# Fitting a nanobody to the helical face of ComFB

A surface that mixes hydrocarbon, exposed backbone and charge poses a chemical problem: a binder must displace water from the nonpolar parts while leaving the polar groups with suitable partners. The largely helical site considered here, on the late competence development protein ComFB from Bacillota, presented such a mixture.

Target sequence: MIRNYIELTVEETVDDVIQKYKEKNPNTCTCARCRLDTMAIALNNLPTRYVVTNEGEIYTKVAMDLVGGRAQIVAAILNAIKIVQSNPRH

Starting nanobody: QVQLVESGGGMVQPGGSLRLSCAASGFTFSDADDSWVRRAPGKGPEWVSSILSDDNFDLYADSVKGRFTISRDNAKNTLYLQMNSLKPEDTALYYCAKARYSDWTVSYDWGQGTQVTVSS

Folding the sequences together gives this model.
């Protein structure tokens, strides 16, 4: 099965980043539109990383680099939140 | 040459605390985003925590939230992980990783790891 690791990780992570951002920015909108816009902007600013896997069968070196890149994904989500919260489409 | 050296691991009893350090040499790291990653015996790597250069934004895996705190001292080029309320499940080899961004290019630097063992 070919999967885009970046999409999967953004889906797993976006809510945690939004929630952490809201702790310092209480007026943060968490509606479904803002969430989806955040994900879309983040994904369009990240490279794709396709992997071939059957759940947990990724080579160890590839898995280390993918896990080590989590900070890049979090940073892209944070920047996307800032854009969306400055220009909400709702 | 870039070198990352983890330290501060050891043996502790459940409920104990440790502070891990990751010292960097060969470059200044104020523009980097930093992570801690761990590998338990017989398991693949697990992301633990990241701290971003932007406002020192920190994020944690659900398994460690409320117990671990990531921080860094840019003057010392050192990343820290304060681990409290340690559980046997936290037993692992802990690595620091640094990601530096230039547009879409990312460099990853890894240390050799420091062992944390939590047992009665």

Every structure here was computed, and every verdict on binding came from assessing those modelled interfaces, with nothing measured. Residues were numbered sequentially along each chain, without an antibody numbering scheme. Each trial altered the working design, meaning the best variant up to that point, and was compared with it.

## CDR2 and the target's lysines

Trial 1 made the change D58E in the binder's CDR2 loop, where the aspartate formed a salt bridge with target K20. It was predicted to impair binding and was dropped. The complex could not be modelled reliably, but since glutamate keeps the charge and adds a methylene, side-chain length may have mattered.

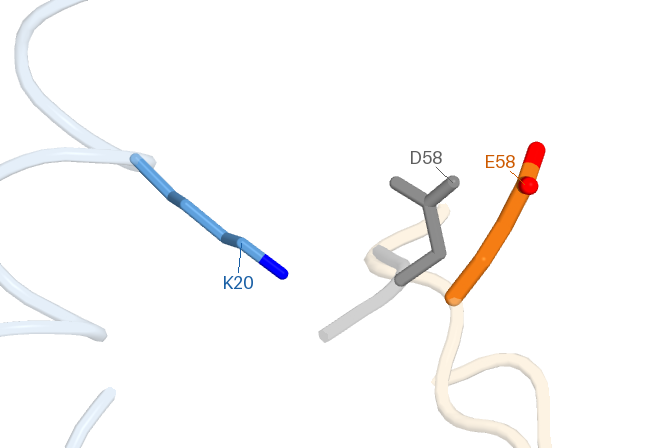
D58E beside target K20, with the old side chain in gray, the new one in orange and the target in blue. Throughout, dashed lines are the polar contacts of just the one model drawn; only those that persist from model to model count as bonds in the text.

In trial 2, D54F replaced a CDR2 aspartate that lay against target L78 and paired with target K82. The prediction was impaired binding, so the aspartate stayed. No dependable pose emerged; a large, rigid ring may have fitted poorly at this edge of the site.

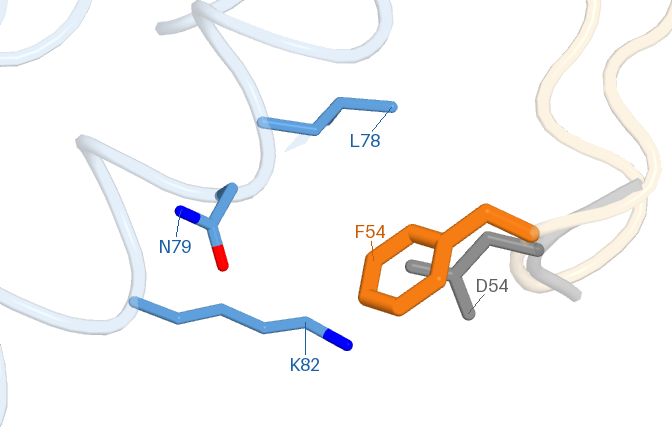
D54F with target L78, N79 and K82.

Trial 3 returned to the partner of target K20 with D58N. This too was predicted to impair binding and was set aside. The binder's placement was uncertain, but asparagine is nearly aspartate's size and is neutral, which suggested that charge mattered as well as length.

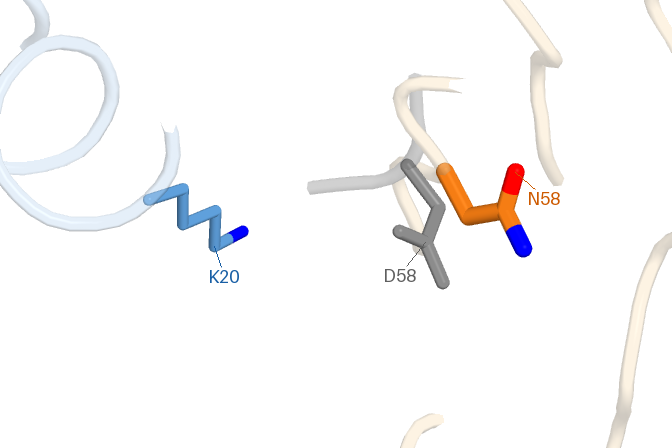
D58N with target K20.

## CDR3 near target Q72

Trial 4 introduced Y101N in CDR3, where the tyrosine rested against target Q72. The change was predicted to improve binding and entered the working design. N101 had no consistent target contact, while binder D55 gained a salt bridge with target K24. Removing the ring may have let the binder settle differently.

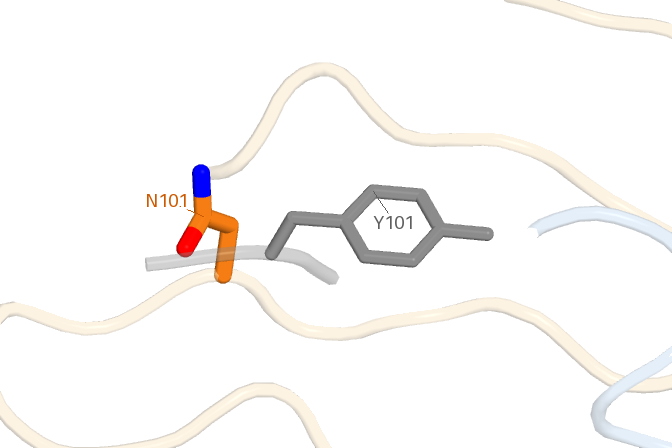
Y101N, with the old binder laid onto the new pose and no target residue close enough to be drawn.

## CDR1 and CDR2 across the helices

D58R, in trial 5, reversed the charge of the binder residue paired with target K20. It was predicted to impair binding severely and was rejected. There was no trustworthy pose to inspect, though repulsion between arginine and lysine was a plausible cause.

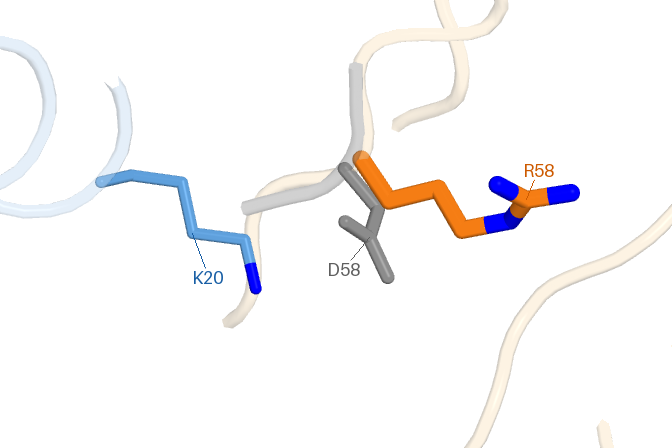
D58R with target K20.

Trial 6 tested S35A in CDR1, at a serine that only grazed target G68 and A71. Predicted binding was greatly impaired, and serine was retained. A35 held no steady contact. Binder Y108 gained a hydrogen bond to the backbone of target G68, but binder D55 and F57 lost target K24 and V74, respectively. The serine hydroxyl may have helped organize the binder's own surface.

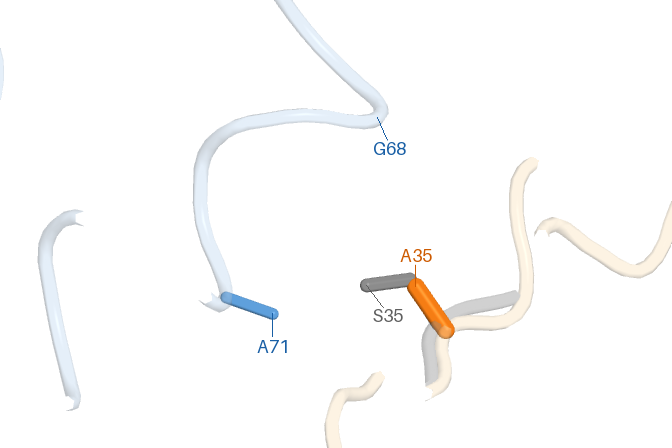
S35A with target G68 and A71.

In trial 7, S50W put tryptophan in place of a CDR2 serine that sat against target A71. A large impairment of binding was predicted, and the change was discarded. The complex could not be placed with confidence; the indole probably needed more room than the helix face allowed.

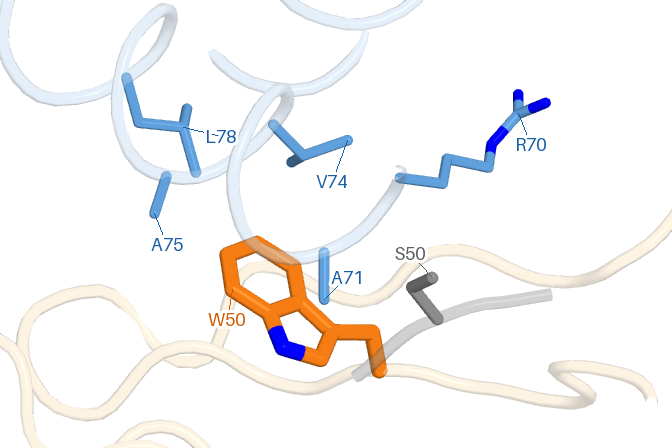
S50W with target R70, A71, V74, A75 and L78.

## The glycine patch and its surroundings

Trial 8 made Y108N in CDR3, where the tyrosine contacted target G69 and Q72 and hydrogen-bonded to the latter. Binding was predicted to improve, and the change was carried forward. N108 lay against target G68. Glycine has no side chain, so a shorter residue opposite it may have allowed a closer approach that outweighed the lost bond.

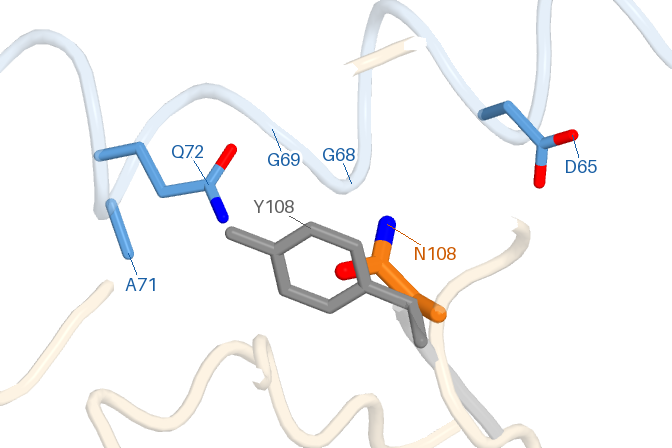
Y108N with target D65, G68, G69, A71 and Q72.

Trial 9 combined F57Y/S102Q. In CDR2, F57 contacted target V17, K20, Y21, V74 and L78, while S102 in CDR3 brushed target Q72. Predicted binding was essentially unchanged, and neither change was kept. Y57 exchanged target V17 and V74 for K24, and Q102 remained marginal. Binder D55 and D58 gained backbone hydrogen bonds to target K24 and K20, respectively. Polar gains may have offset nonpolar losses, although the two changes were not tested separately.

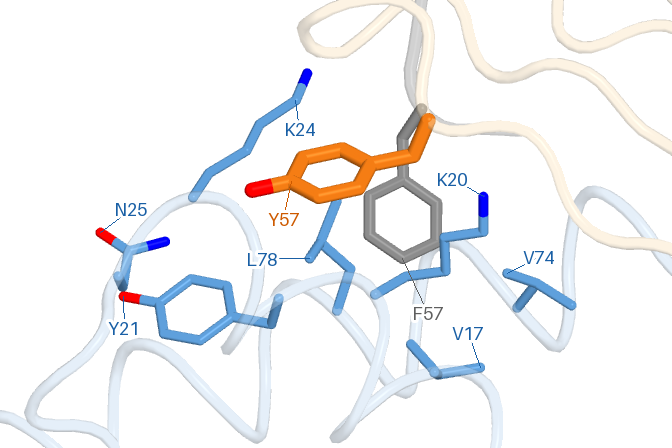
F57Y with target V17, K20, Y21, K24, N25, V74 and L78.

S35W, in trial 10, enlarged the CDR1 serine lying just within reach of target G68 and A71. It was predicted to impair binding strongly and was dropped. W35 pressed against G68, and binder D55 switched from target K24 to K82. Binder F57 lost target V74 and binder L59 lost target D16, suggesting that the ring displaced CDR2.

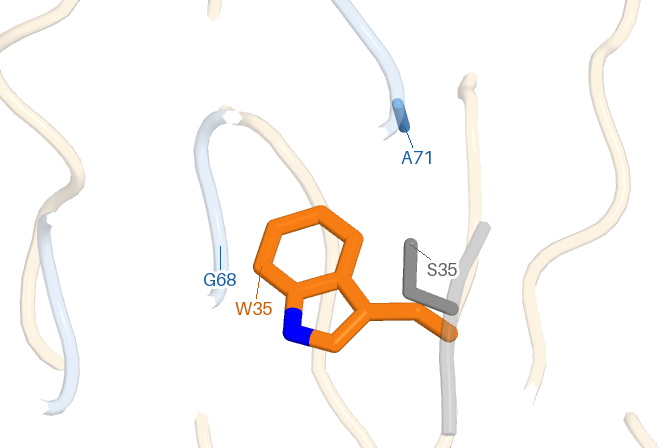
S35W with target G68 and A71.

Trial 11 applied N108A to the CDR3 asparagine resting on target G68. This was predicted to improve binding, and alanine joined the working design. A108 kept the G68 contact, while binder D33, A97 and N101 gained contacts with target A71, G68 and Q72, respectively. Binder W104 left target P47, Q72 and I73. The progression from tyrosine through asparagine to alanine suggested that this flat patch suited a small side chain.

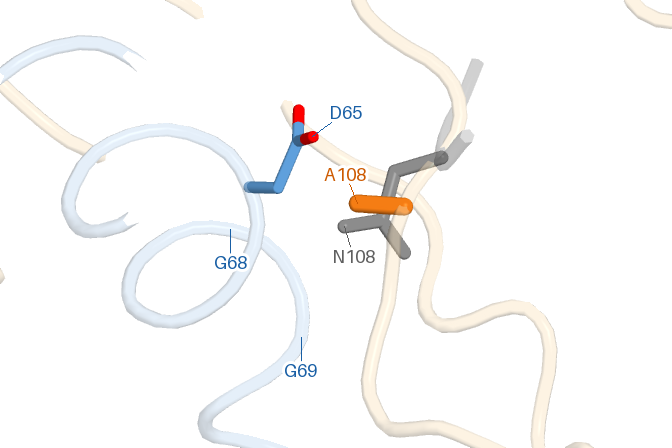
N108A with target D65, G68 and G69.

## The nonpolar surface around target A71 and V74

In trial 12, L52V shortened a CDR2 leucine that spanned target A71, V74, A75 and L78. The change was predicted to impair binding, so leucine stayed. V52 kept these contacts except L78, and binder D54 lost both target L78 and its salt bridge with K82. Valine was presumably too short to cover the same surface.

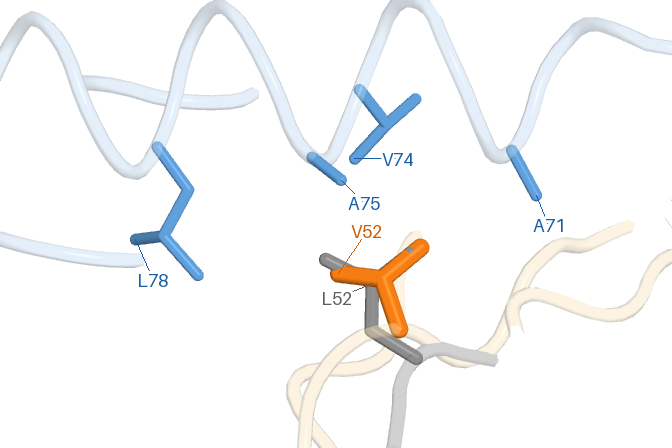
L52V with target A71, V74, A75 and L78.

Trial 13 tried S35V, with the serine now lightly touching target G68, R70 and A71. Modelled binding was sharply impaired, and the change was rejected. V35 only skimmed G68, and CDR3 rearranged its contacts: A97 lost target G68, N101 lost target Q72, R100 gained a backbone hydrogen bond to Q72, and W104 reached target I6 and P47. Taken with alanine and tryptophan, valine suggested that position 35 needed both small size and a hydroxyl.

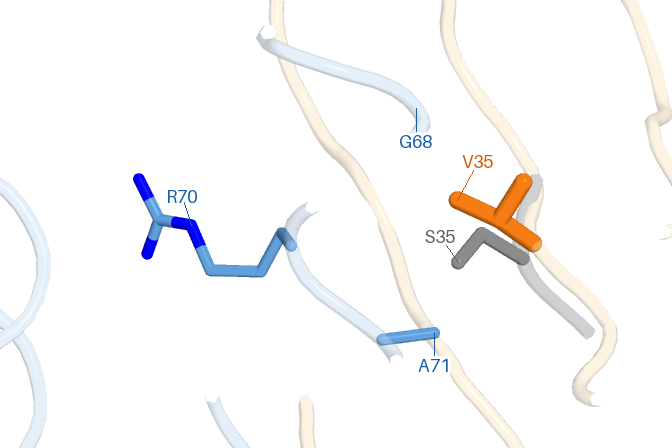
S35V with target G68, R70 and A71.

Trial 14 made L59K in CDR2, where leucine lay against target D16, V17 and V74. It was predicted to impair binding greatly and was not kept. No reliable pose was obtained. Lysine might in principle pair with D16, but burying its charge beside the valines probably cost more.

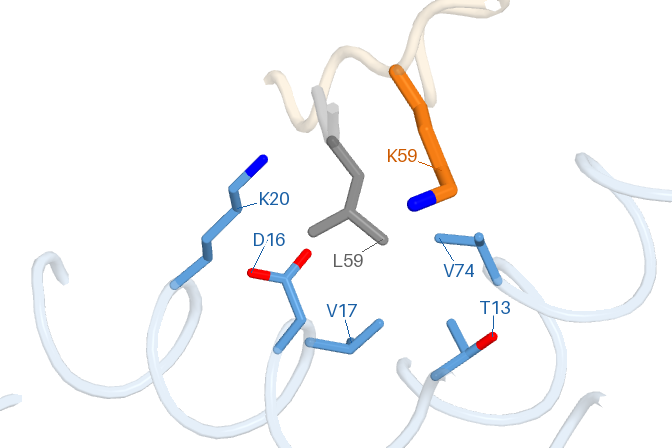
L59K with target T13, D16, V17, K20 and V74.

## CDR3 along the central helix

S107H, in trial 15, altered a CDR3 serine in glancing contact with target D65, G69 and Q72. The prediction was a large impairment of binding, and the working design stood. H107 found no lasting target contact. Binder R100 gained a backbone hydrogen bond to Q72, but binder S102 lost its own, and binder A97 and N101 no longer packed against target G68 and Q72. The larger residue may have altered the loop's shape.

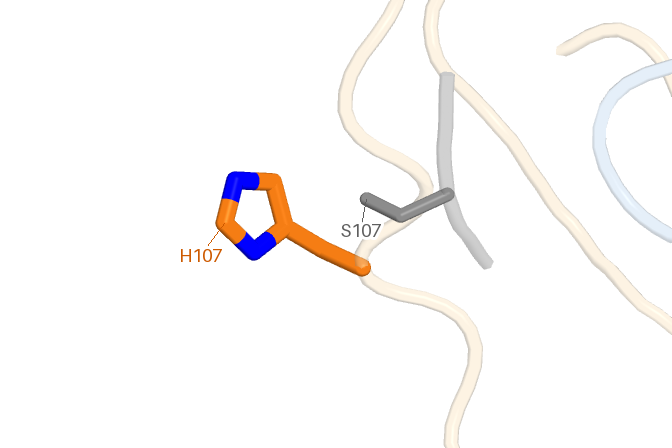
S107H, with the old binder superimposed on the new pose and no target residue near enough to be drawn.

Trial 16 introduced A99N at a CDR3 alanine that skimmed target G68, G69, A71 and Q72. Binding was predicted to be heavily impaired, so alanine remained. N99 hydrogen-bonded to the G68 backbone and leaned on Q72, yet binder N101 lost its packing and backbone hydrogen bond with Q72, and binder D33 lost target A71. The added bulk apparently made its contacts at its neighbours' expense.

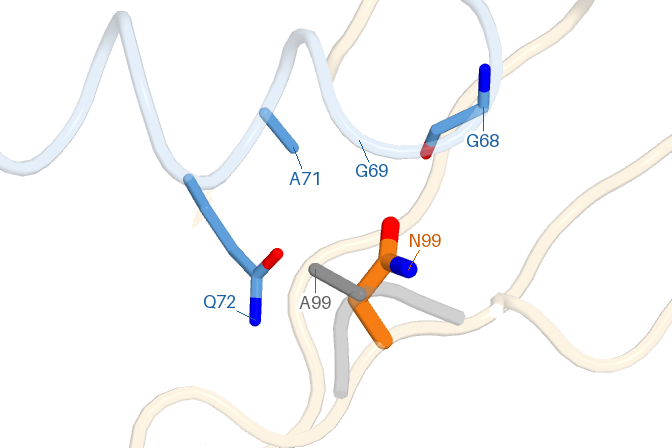
A99N with target G68, G69, A71 and Q72.

## CDR1 and CDR2 from centre to rim

In trial 17, L52F placed a ring where the CDR2 leucine met target A71, V74, A75 and L78. This was predicted to impair binding severely and was discarded. F52 reached only A71 and V74, while binder S50, D54 and F57 lost target A71, L78 and V74, respectively. Together with the valine result, this pointed to a need for leucine's particular shape as well as its hydrophobicity.

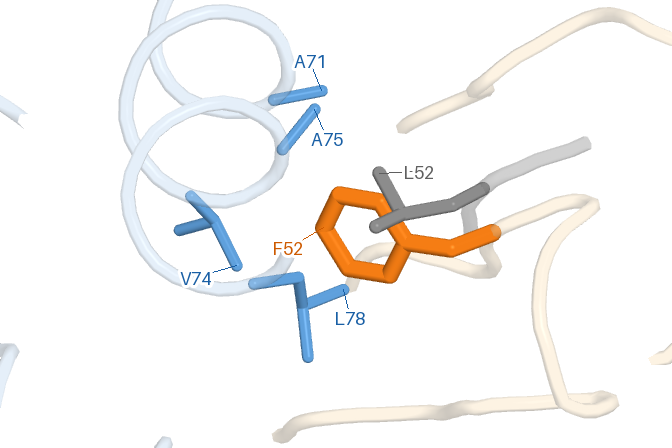
L52F with target A71, V74, A75 and L78.

Trial 18 paired D34F/D54I. D34 in CDR1 scarcely reached target A71, whereas D54 in CDR2 contacted target L78 and formed a salt bridge with K82. The pair was predicted to improve binding, and both changes were adopted. F34 merely brushed A71, and I54 only grazed target L78, N79 and K82. Binder D55 took over the K82 salt bridge, while binder D33 and N101 lost packing against target A71 and Q72. These contacts did not clearly explain the gain, and neither change could be credited alone.

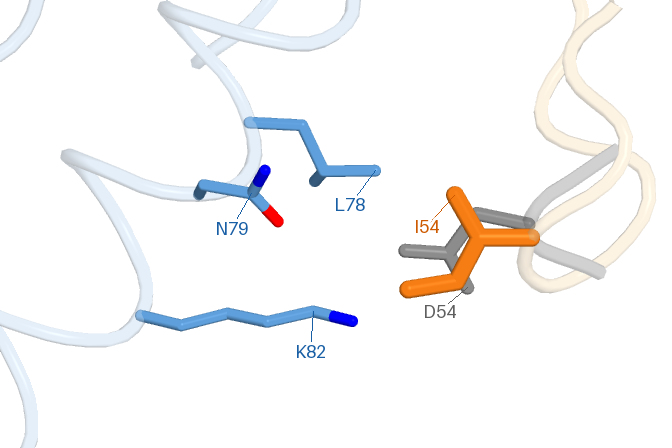
D54I with target L78, N79 and K82.

Trial 19 combined S35M/D58Y, replacing the serine that lightly touched target V67, G68, R70 and A71 and the aspartate paired with target K20. Predicted binding was greatly impaired, and neither change was kept. M35 lay against G68 and A71, and Y58 traded the salt bridge for packing and a hydrogen bond with K20. Binder W47, S50 and A97 lost target V67, A71 and G68, respectively. Given the earlier results at both positions, either change could have contributed.

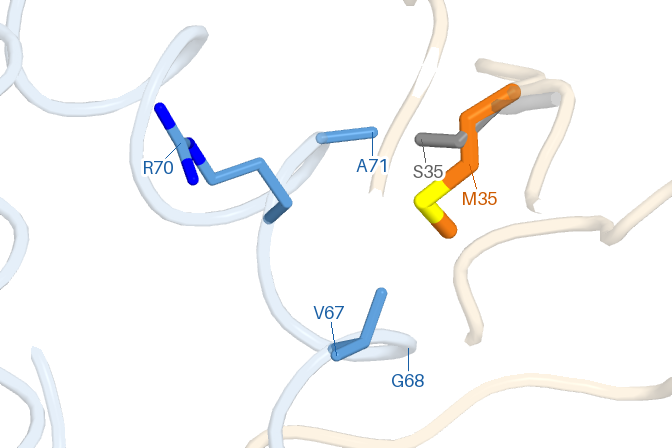
S35M with target V67, G68, R70 and A71.

## The whole interface

The best design overall came from trial 18. It differed from the start by D34F/D54I/Y101N/Y108A, which together were predicted to improve binding greatly.

Final nanobody: QVQLVESGGGMVQPGGSLRLSCAASGFTFSDADFSWVRRAPGKGPEWVSSILSIDNFDLYADSVKGRFTISRDNAKNTLYLQMNSLKPEDTALYYCAKARNSDWTVSADWGQGTQVTVSS

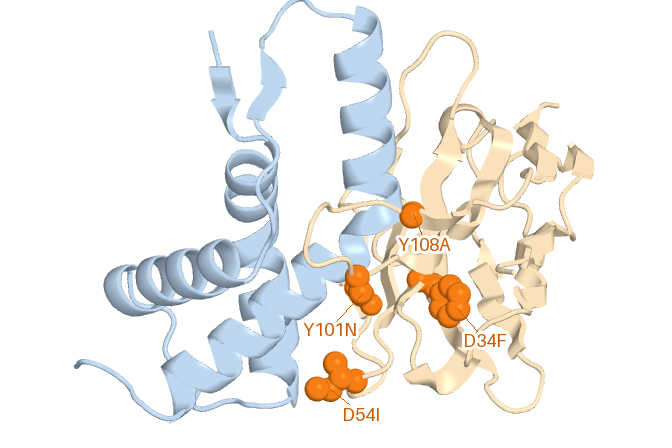
The final complex, with the target in pale blue, the binder in pale orange and the side chains that differ from the start as orange spheres.

In this confidently modelled complex, the binder's framework residues V37, P45, W47 and W110 covered the target helix from A63 to R70, although none was varied. In CDR2, L52, F57 and L59 covered the nonpolar surface around target V17, V74 and L78. The predictions favored leucine at 52 and 59, while tyrosine at 57 was tolerated alongside S102Q. At the rim, binder D55, D58 and K65 paired with target K82, K20 and D16, and position 58 favored aspartate over every alternative tried.

Opposite target G68, G69 and A71, the predictions favored small binder residues: alanine at 99 and 108, and serine at 35, 50 and 107. Asparagine was preferred to tyrosine at 101, where it and S102 made backbone hydrogen bonds to target Q72, while binder V106 met target I6, P47, G69 and I73. The predictions argued against adding bulk over the flat helix face, placing a positive charge at 58 or 59, and replacing S35, however slight its contact with the target looked.